Mutating a nanobody against CutA

Our target is the divalent-cation tolerance protein CutA, from Campylobacterota: MKVSDYCTITTTTDNQENVELITQTLLQKELAACVQTSSIESSYRWRGKIITSKEIRLDIKTKVSLFDEVKEAIEALHTYDVPEILMIKIDAASHNYLHWIDDETVKPHYTETVTDALLQKL

Our starting binder is this nanobody, numbered sequentially along its chain: QVQLQESGGGLVQAGGSLRLSCAASGSISRLWSIGWYRQAPGKQRELVAVIVNEVIFYADSVKGRFTISRDNAKNTVYLQMDSLRPEDTAVYYCNAERNPRSLEDYWGQGTQVTVSS

This is the structural model for those sequences.
């Protein structure tokens, strides 16, 4: 078990219904061990103006190996055209916490496909 | 798909008033941003008044003279233009975005406003 095999993934949205849909989907598919939310304010340029808006940040505790599946789920469910989807690898964590992430998420797939197994037996 | 249709343009004397309307049609139910832009001959299109995430912005040149408002039940935005000046002469366009950080926005065809001195 390497600490760098674990990550938090962040996304942000402006509506609670979207938070609930993303959270429910990720947990039901076992793509995340935990989804934490916080109320934030985001400031950015829009058409020459500075916009400040209220958003909800999701912090998704999971494995690096699940990033693509988490990204695809968020992209399918998110209401923004260009949502934030960032992965931050973990540099240090308590051992039991990482174990819990493993227990609550789907295992990495290291299995050969049927086709690959057949090719190896030549 | 968002379709936008402007109305209310026309010819008016300096100091007069006009009210522009922009009706959204089709499948639209909510907009993140909606507002008015204008383009005078030989000039770049410029922001006039917008509502974005419930915040209203006006160009400095129209503050105190123009008022933007929205009727959410009708998916319609209005621009009340008072104390009109010849330099307000332009084609006025409605613009909308469905979501924050949209890849595309939607434009109406425009309505001509002409202010004579």
């Amino acid at each position: 078990m390497k600490v760098s095999d674990y990550c938090t993934i962040t996304t942000t949205t402006d509506n609670q219904e979207n938070v609930e849909l993303i959270t429910q989907t990720l947990l039901q598919k076992e793509l995340a061990a935990c989804v934490q939310t916080s109320s934030i304010e985001s400031s950015y340029r829009w058409r020459g103006k500075i916009i400040t808006s209220k958003e909800i940040r999701l912090d998704i505790k999971t494995k690096v190996s699940l990033f693509d599946e988490v990204k695809e789920a968020i992209e399918a469910l998110h209401t923004y055209d260009v949502p934030e989807i960032l992965m931050i690898k973990i540099d240090a964590a308590s051992h039991n916490y990482l174990h819990w992430i493993d227990d609550e998420t789907v295992k990495p797939h290291y299995t050969e496909t049927v086709t690959d197994a057949l090719l190896q037996k030549l | 798909q968002v379709q936008l249709q402007e109305s209310g343009g026309g010819l008016v004397q300096a100091g007069g008033s006009l009210r522009l309307s922009c009706a959204a049609s089709g499948s639209i139910s909510r907009l993140w941003s909606i507002g008015w832009y204008r383009q005078a001959p030989g000039k770049q299109r410029e922001l006039v008044a917008v509502i974005v995430n419930e915040v209203i912005f006006y160009a400095d040149s129209v503050k105190g003279r123009f008022t933007i408002s929205r009727d959410n039940a009708k998916n319609t935005v209005y621009l009340q233009m008072d104390s009109l000046r010849p330099e307000d002469t332009a084609v006025y366009y409605c613009n909308a975005e469905r979501n924050p950080r949209s890849l595309e926005d939607y434009w109406g065809q425009g309505t001509q406003v002409t202010v004579s001195s």

Every structure and binding effect I describe is computed, and none is measured.

We begin with Asn99Thr and Pro100Met in the binder's CDR3. This variant's predicted binding parallels that of the starting design, our incumbent. Thr99 still rests against target Tyr80 and Thr79 but loses the hydrogen bond to Thr79's backbone. The longer Met100 keeps proline's contact with target Tyr80 and adds Tyr44 and Glu55. Perhaps gain and loss cancel. The incumbent stays.

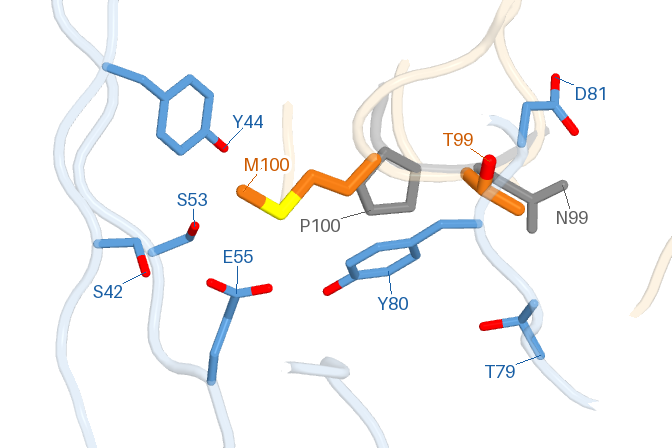
Asn99Thr and Pro100Met near target Tyr44, Glu55, Thr79 and Tyr80, with old side chains gray, new ones orange and target residues blue. Dashes in these pictures mark polar contacts in a single prediction; a bond that most other predictions lack is treated as absent in the text.

After Trp32Phe in CDR1 and Asn99Gln, the binder is expected to show parity in affinity with the incumbent. Where tryptophan touches target Trp46, Phe32 also meets Tyr44 and Ile51, and Gln99 adds a hydrogen bond to the target's Asp81 backbone. Meanwhile, binder Arg101 trades its salt bridge with target Glu55 for a hydrogen bond to the Val82 backbone. Neither mutation is kept.

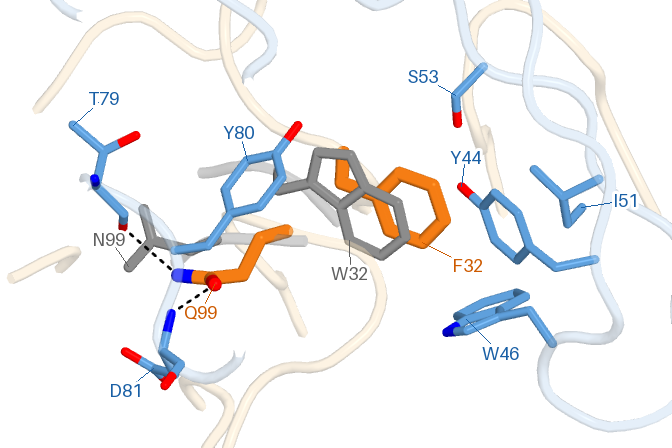
Trp32Phe and Asn99Gln with target Tyr44, Trp46, Ile51, Thr79 and Asp81.

Phe57Gln in CDR2 and Glu97Tyr in CDR3: predicted binding far down versus the incumbent. Phe57 normally lies against target Lys49 and Ile51, while Glu97 hydrogen-bonds to target Trp46 and pairs with Arg47. The variant cannot be placed reliably, so I can only infer that removing both a hydrophobic ring and a complementary charge is costly.

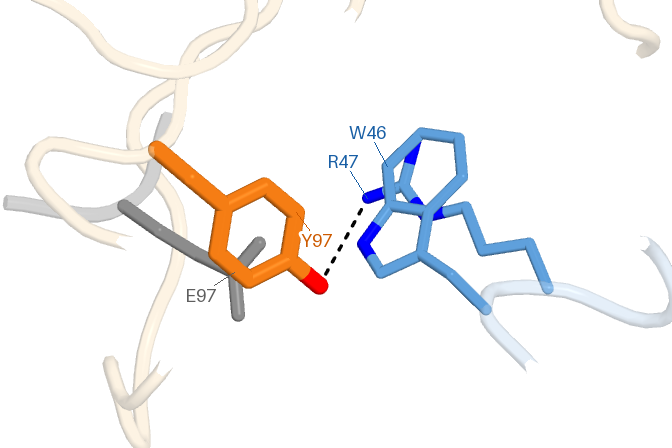
Glu97Tyr beside target Trp46 and Arg47.

With Asn99Ser and Ser102Ala in CDR3, modelled binding is stronger than for the incumbent. Little Ser99 stays against target Tyr80, and its hydrogen bond goes to the backbone of Asp81 instead of Thr79. Binder residue 102 only grazes target Asp81, before and after. Binder Arg101 again leaves target Glu55 for the Val82 backbone. The Gln99 design makes these same new bonds without benefit, so contacts don't fully explain the gain. Both mutations carry forward in the new incumbent.

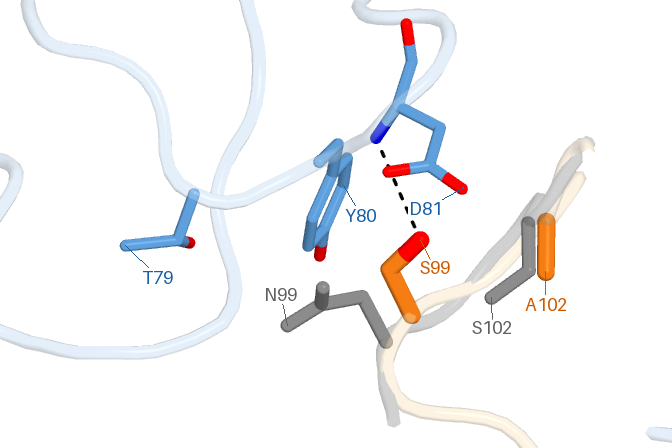
Asn99Ser and Ser102Ala along target Thr79, Tyr80 and Asp81.

I'd call Phe57Glu with Glu97Trp a heavy loser for predicted binding. No dependable complex emerges, but consider the chemistry: a charge replaces the ring beside the target's hydrophobic Ile51, and a bulky, neutral side chain replaces a partner of target Arg47. Either could be responsible.

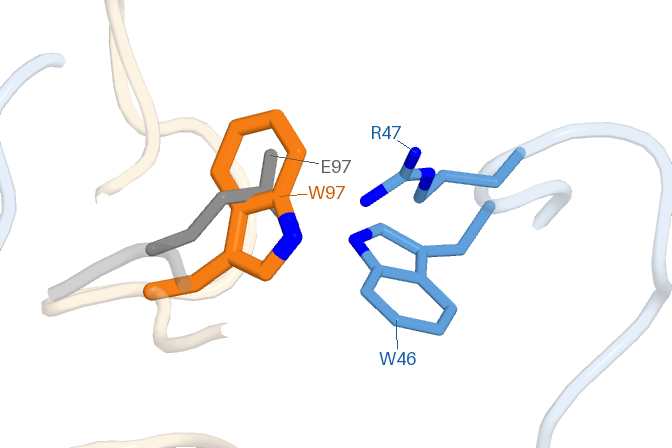
Glu97Trp next to target Trp46 and Arg47.

In terms of binding, Val52Asp in CDR2, with Ser99Gly and Asp105Ala in CDR3, is predicted to make the binder far inferior to the incumbent. Its placement is uncertain. Aspartate puts a charge where valine covers target Trp46, glycine removes the serine hydroxyl near target Asp81, and alanine cannot keep the salt bridge to target Arg47. The damage may be spread across the interface.

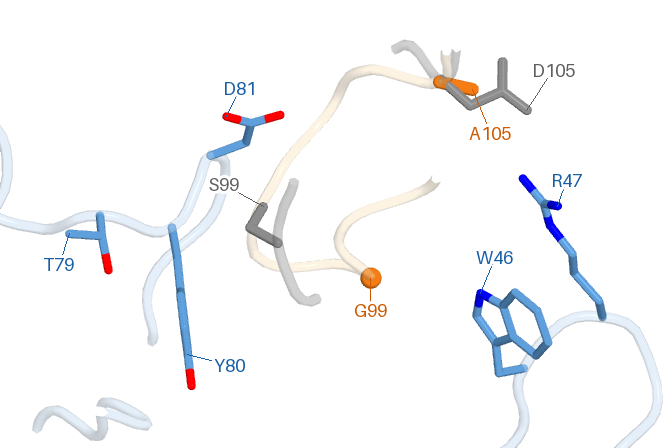
Ser99Gly and Asp105Ala, overlaid on the earlier design's pose, with target Arg47, Tyr80 and Asp81.

The variant carrying Phe57Ile, Glu97Asp, Ala102Lys and Leu103Gln badly underperforms the incumbent in computed binding. Without a trustworthy structure, we reason from the old contacts. Aspartate keeps Glu97's charge but may fall short of target Trp46 and Arg47, and isoleucine lacks Phe57's flat face. Glutamine brings polarity where Leu103 nestles against target Asp81 and Val82. We cannot separate these effects.

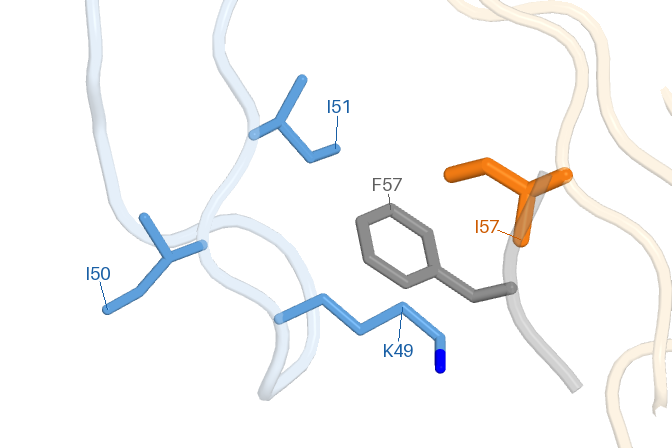
Phe57Ile by target Lys49, Ile50 and Ile51.

After Trp32Pro, Val52Ala, Leu103Met and Asp105Glu, we expect a large loss in affinity relative to the incumbent. In the incumbent, Trp32 spans target Tyr44, Trp46 and Ile51, and Val52 also leans on Trp46. Proline and alanine offer this patch much less hydrophobic surface. That is a plausible cause, although the variant's own contacts are unresolved.

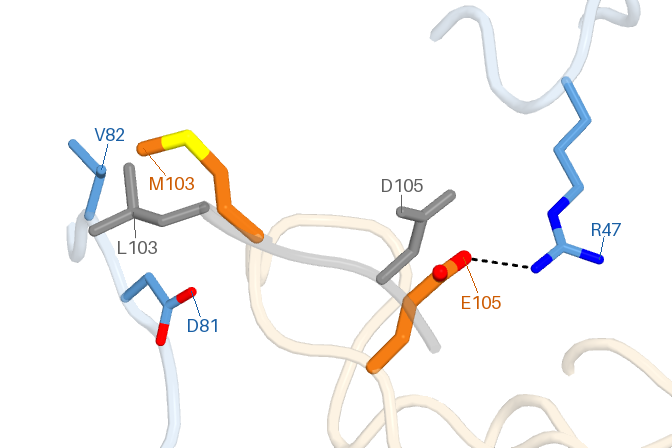
Leu103Met and Asp105Glu with target Arg47, Asp81 and Val82.

Ser33Asp in CDR1, Val55Leu in CDR2 and Arg101Lys in CDR3: modelled binding down versus the incumbent. Asp33 touches target Trp46 as serine does, and Leu55 stays peripheral. Lysine keeps arginine's charge but loses its hydrogen bond and close fit with target Val82, suggesting that arginine's reach and shape matter. Binder Trp32 and Glu97 also stop packing against target Trp46.

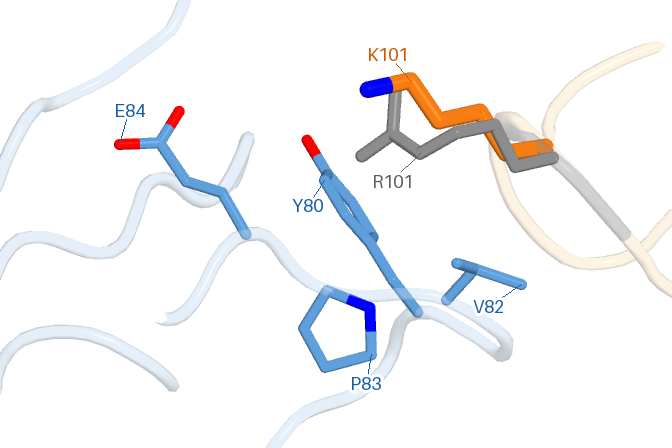
Arg101Lys among target Tyr80, Val82, Pro83 and Glu84.

With Trp32Phe, Asn95Glu, Pro100Arg and Asp105Glu in place, predicted binding is stronger than for the incumbent. In CDR3, Glu95 turns a hydrogen bond with target Arg47 into a salt bridge, and Glu105 preserves aspartate's bridge to that same arginine. Arg100 keeps the contact with target Tyr80, adds Tyr44 and pairs with Glu55. Phe32 holds target Tyr44 and Trp46 but lets go of Ile51. Better charge matching seems a likely explanation, though no mutation is tested alone. This design becomes the incumbent.

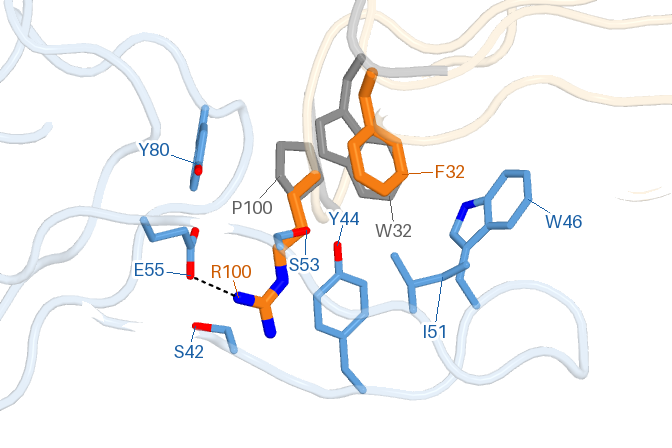
Trp32Phe and Pro100Arg with target Tyr44, Trp46, Glu55 and Tyr80.

I'd call Phe32Asp, Ser33Gly and Phe57Gln together a major loser for computed binding. They remove the binder rings that meet target Tyr44, Trp46, Lys49 and Ile51, along with serine's side chain beside Trp46. No clear binding arrangement remains, possibly because polar replacements cover that surface poorly.

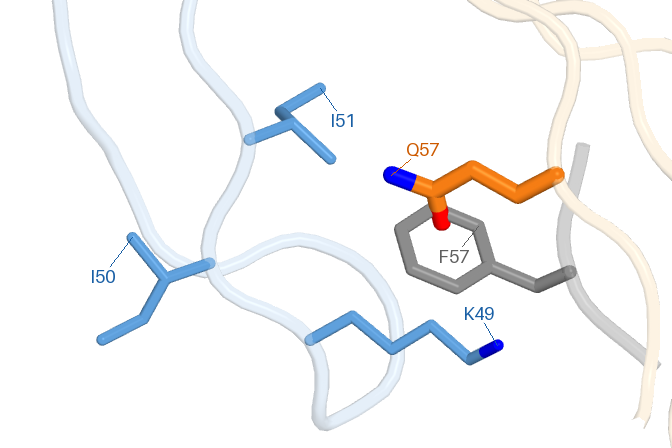
Phe57Gln alongside target Lys49, Ile50 and Ile51.

In terms of predicted binding, Glu95Asn, Ser99Asp and Arg100Ile make the binder far inferior to the incumbent. Asn95 falls back to a hydrogen bond with target Arg47. Ile100 still touches target Tyr44 and Tyr80 but cannot pair with Glu55. Asp99 keeps serine's contacts while bringing a negative charge close to target Asp81. Electrostatics probably accounts for the loss, which a new salt bridge from binder Arg30 to target Asp14 does not offset.

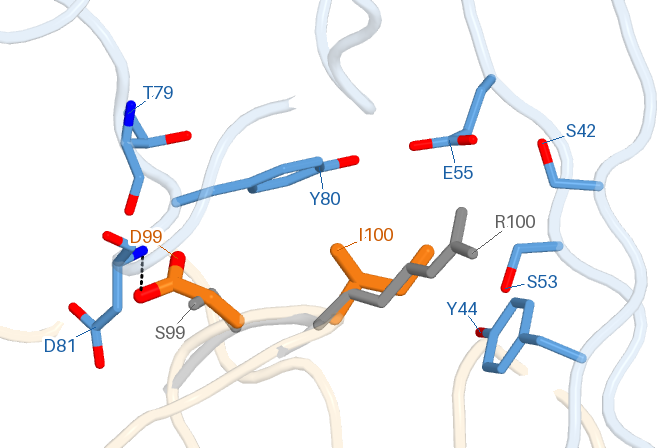
Ser99Asp and Arg100Ile near target Tyr44, Glu55, Tyr80 and Asp81.

The Ser33Arg, Arg101Leu and Leu103Val variant underperforms the incumbent in modelled binding. Arg33 gains a hydrogen bond to target Tyr44. Leu101 and Val103 both still touch target Val82, but the hydrogen bonds from these positions to Val82 and Asp81 disappear. The whole binder shifts, taking its Phe32 and Val52 off target Trp46 and bringing its framework Leu47 onto it, apparently a poor exchange.

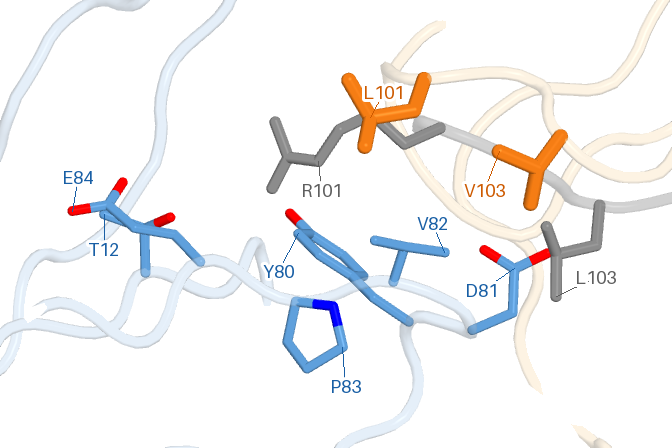
Arg101Leu and Leu103Val around target Tyr80, Asp81 and Val82.

After Glu95Leu, Ser99Asp, Arg100Ile and Arg101Tyr, the binder is predicted to show a steep loss in affinity relative to the incumbent. I have no reliable geometry here. Still, neutral residues at 95 and 100 cannot form salt bridges with target Arg47 and Glu55, and Asp99 again risks repelling target Asp81.

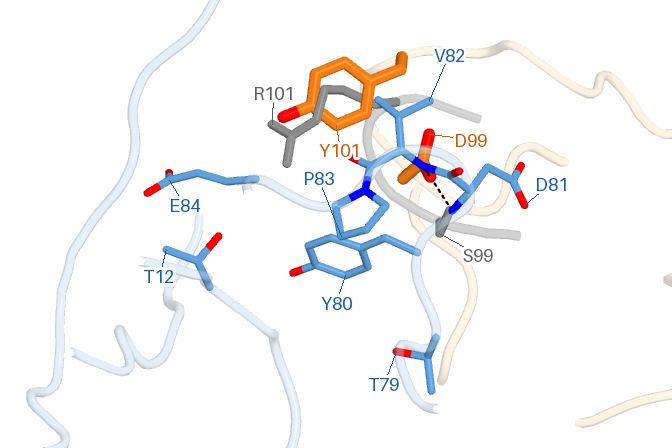
Ser99Asp and Arg101Tyr beside the target loop from Thr79 to Glu84.

Arg30Leu in CDR1, with Ser99Met, Arg101Ile and Ala102His: computed binding sharply down versus the incumbent. Arg30 and Ala102 only brush the target, whereas Ser99 and Arg101 hydrogen-bond to its backbone at Asp81 and Val82. I suspect the loss of those polar side chains, but the modelled complex is too uncertain to tell.

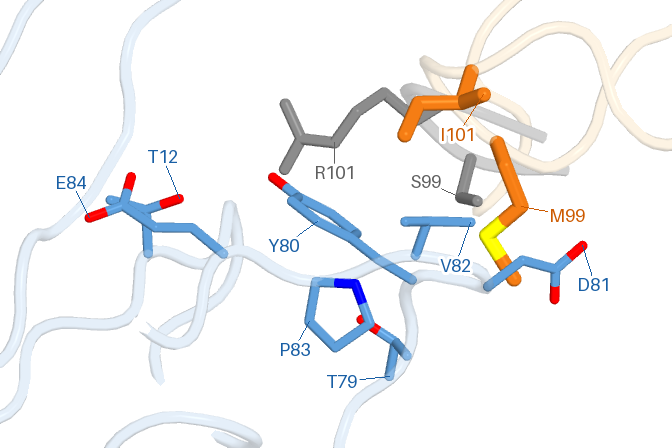
Ser99Met and Arg101Ile with target Tyr80, Asp81 and Val82.

With Ser33Asp, Asn53Ser in CDR2 and Glu104Thr in CDR3, binding is predicted to be stronger than for the incumbent. Asp33 stays against target Trp46 and adds a salt bridge to Arg47, which it lacks in the earlier Asp33 design, so context seems to matter. Binder residue 53 gives up hydrogen bonds to target Thr52 and Ser53 while still touching the latter. Thr104, like the glutamate before it, skims target Asp81, and shedding that charge may ease repulsion. All three mutations enter the new incumbent.

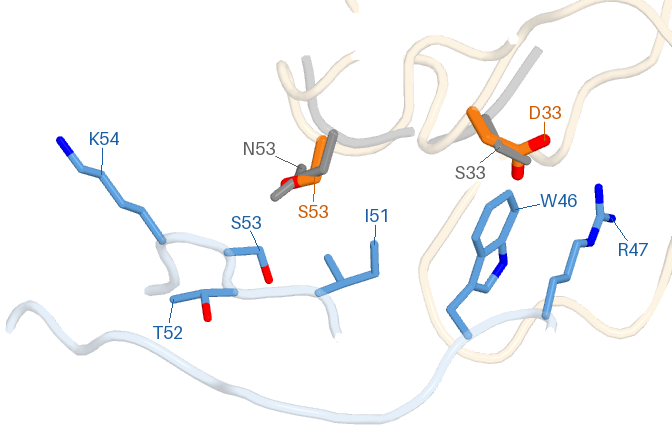
Ser33Asp and Asn53Ser with target Trp46, Arg47, Thr52 and Ser53.

I'd call Arg30His with Phe57Glu a loser for predicted binding, by a wide margin. His30 loses only glancing contacts with target Asn15 and Glu17. Glu57 still touches target Lys49, but forms no salt bridge with it and abandons Ile51. That lost hydrophobic contact looks the likelier cause. Notice that a nearby lysine does not guarantee an acid a partner.

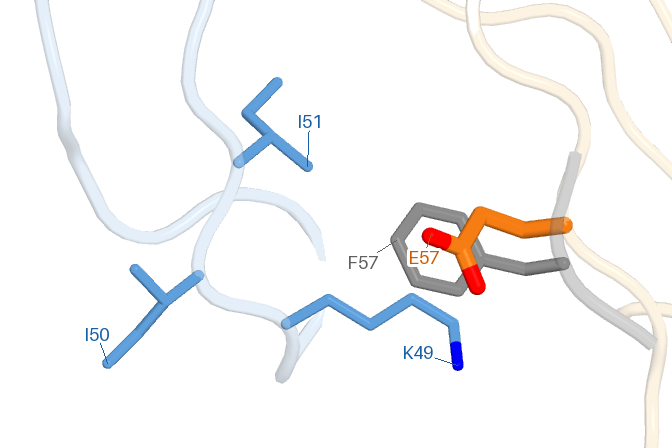
Phe57Glu near target Lys49, Ile50 and Ile51.

In terms of modelled binding, Arg100Tyr and Glu105Met leave the binder far inferior to the incumbent. Tyr100 replaces the salt bridge to target Glu55 with a hydrogen bond and loses Tyr80. Met105 scarcely reaches target Arg47, and binder Val50 comes off target Trp46. Binder Arg101 picks up target Thr12 and Tyr80, but this apparently cannot replace the charge pairs.

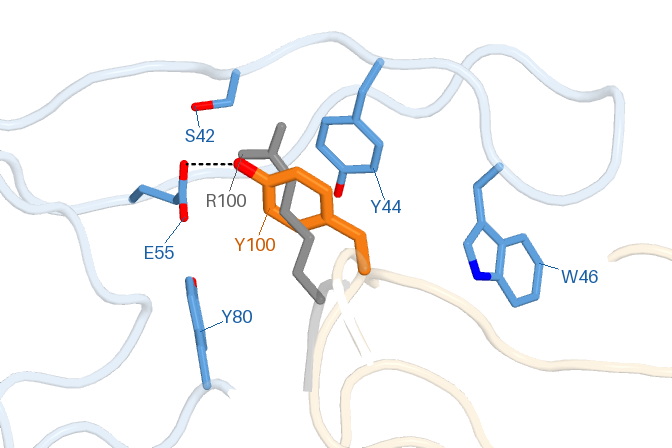
Arg100Tyr among target Tyr44, Trp46, Glu55 and Tyr80.

The Phe32Val, Glu95Ala and Arg100Tyr variant greatly underperforms the incumbent in predicted binding. It removes the ring facing target Tyr44 and Trp46, plus charged partners of target Arg47 and Glu55. Those losses could well add up, though there is no credible structure in which to check.

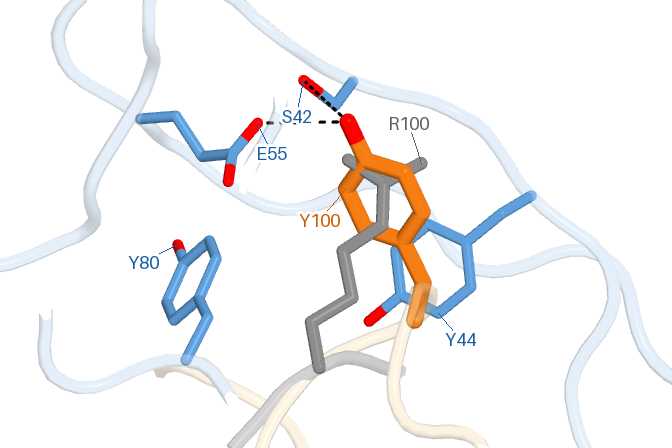
Arg100Tyr with target Ser42, Tyr44, Glu55 and Tyr80.

So the best design overall carries Trp32Phe, Ser33Asp, Asn53Ser, Asn95Glu, Asn99Ser, Pro100Arg, Ser102Ala, Glu104Thr and Asp105Glu. It is predicted to bind far better than the start, through a confidently modelled interface.

Here is its sequence: QVQLQESGGGLVQAGGSLRLSCAASGSISRLFDIGWYRQAPGKQRELVAVIVSEVIFYADSVKGRFTISRDNAKNTVYLQMDSLRPEDTAVYYCEAERSRRALTEYWGQGTQVTVSS

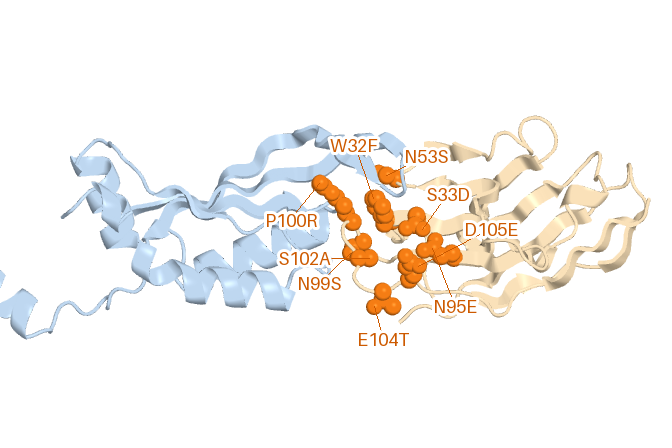
The whole final complex, with the target pale blue, the binder pale orange and side chains that differ from the start as orange spheres.

What does this target want from a binder? Since the mutations come in groups, the lessons for single positions are inferences. The predictions favor surrounding target Arg47 with acids at binder positions 33, 95, 97 and 105, supported by a hydrogen bond from framework Tyr37. They favor hydrophobic cover for target Tyr44, Trp46 and Ile51, supplied by aromatic rings at binder 32 and 57 and valines at 50 and 52.

Along the target's loop from Tyr80 to Val82, they favor a small, neutral hydrogen-bonding residue at binder 99, arginine at 101 and leucine at 103. At binder 100 they favor arginine, which can lie against the target's tyrosines while pairing with its Glu55.

Finally, the predictions argue against replacing binder Phe57, stripping the ring from 32, making 52 smaller or charged, placing an acid at 99 beside target Asp81, or neutralizing the partners of target Arg47 and Glu55.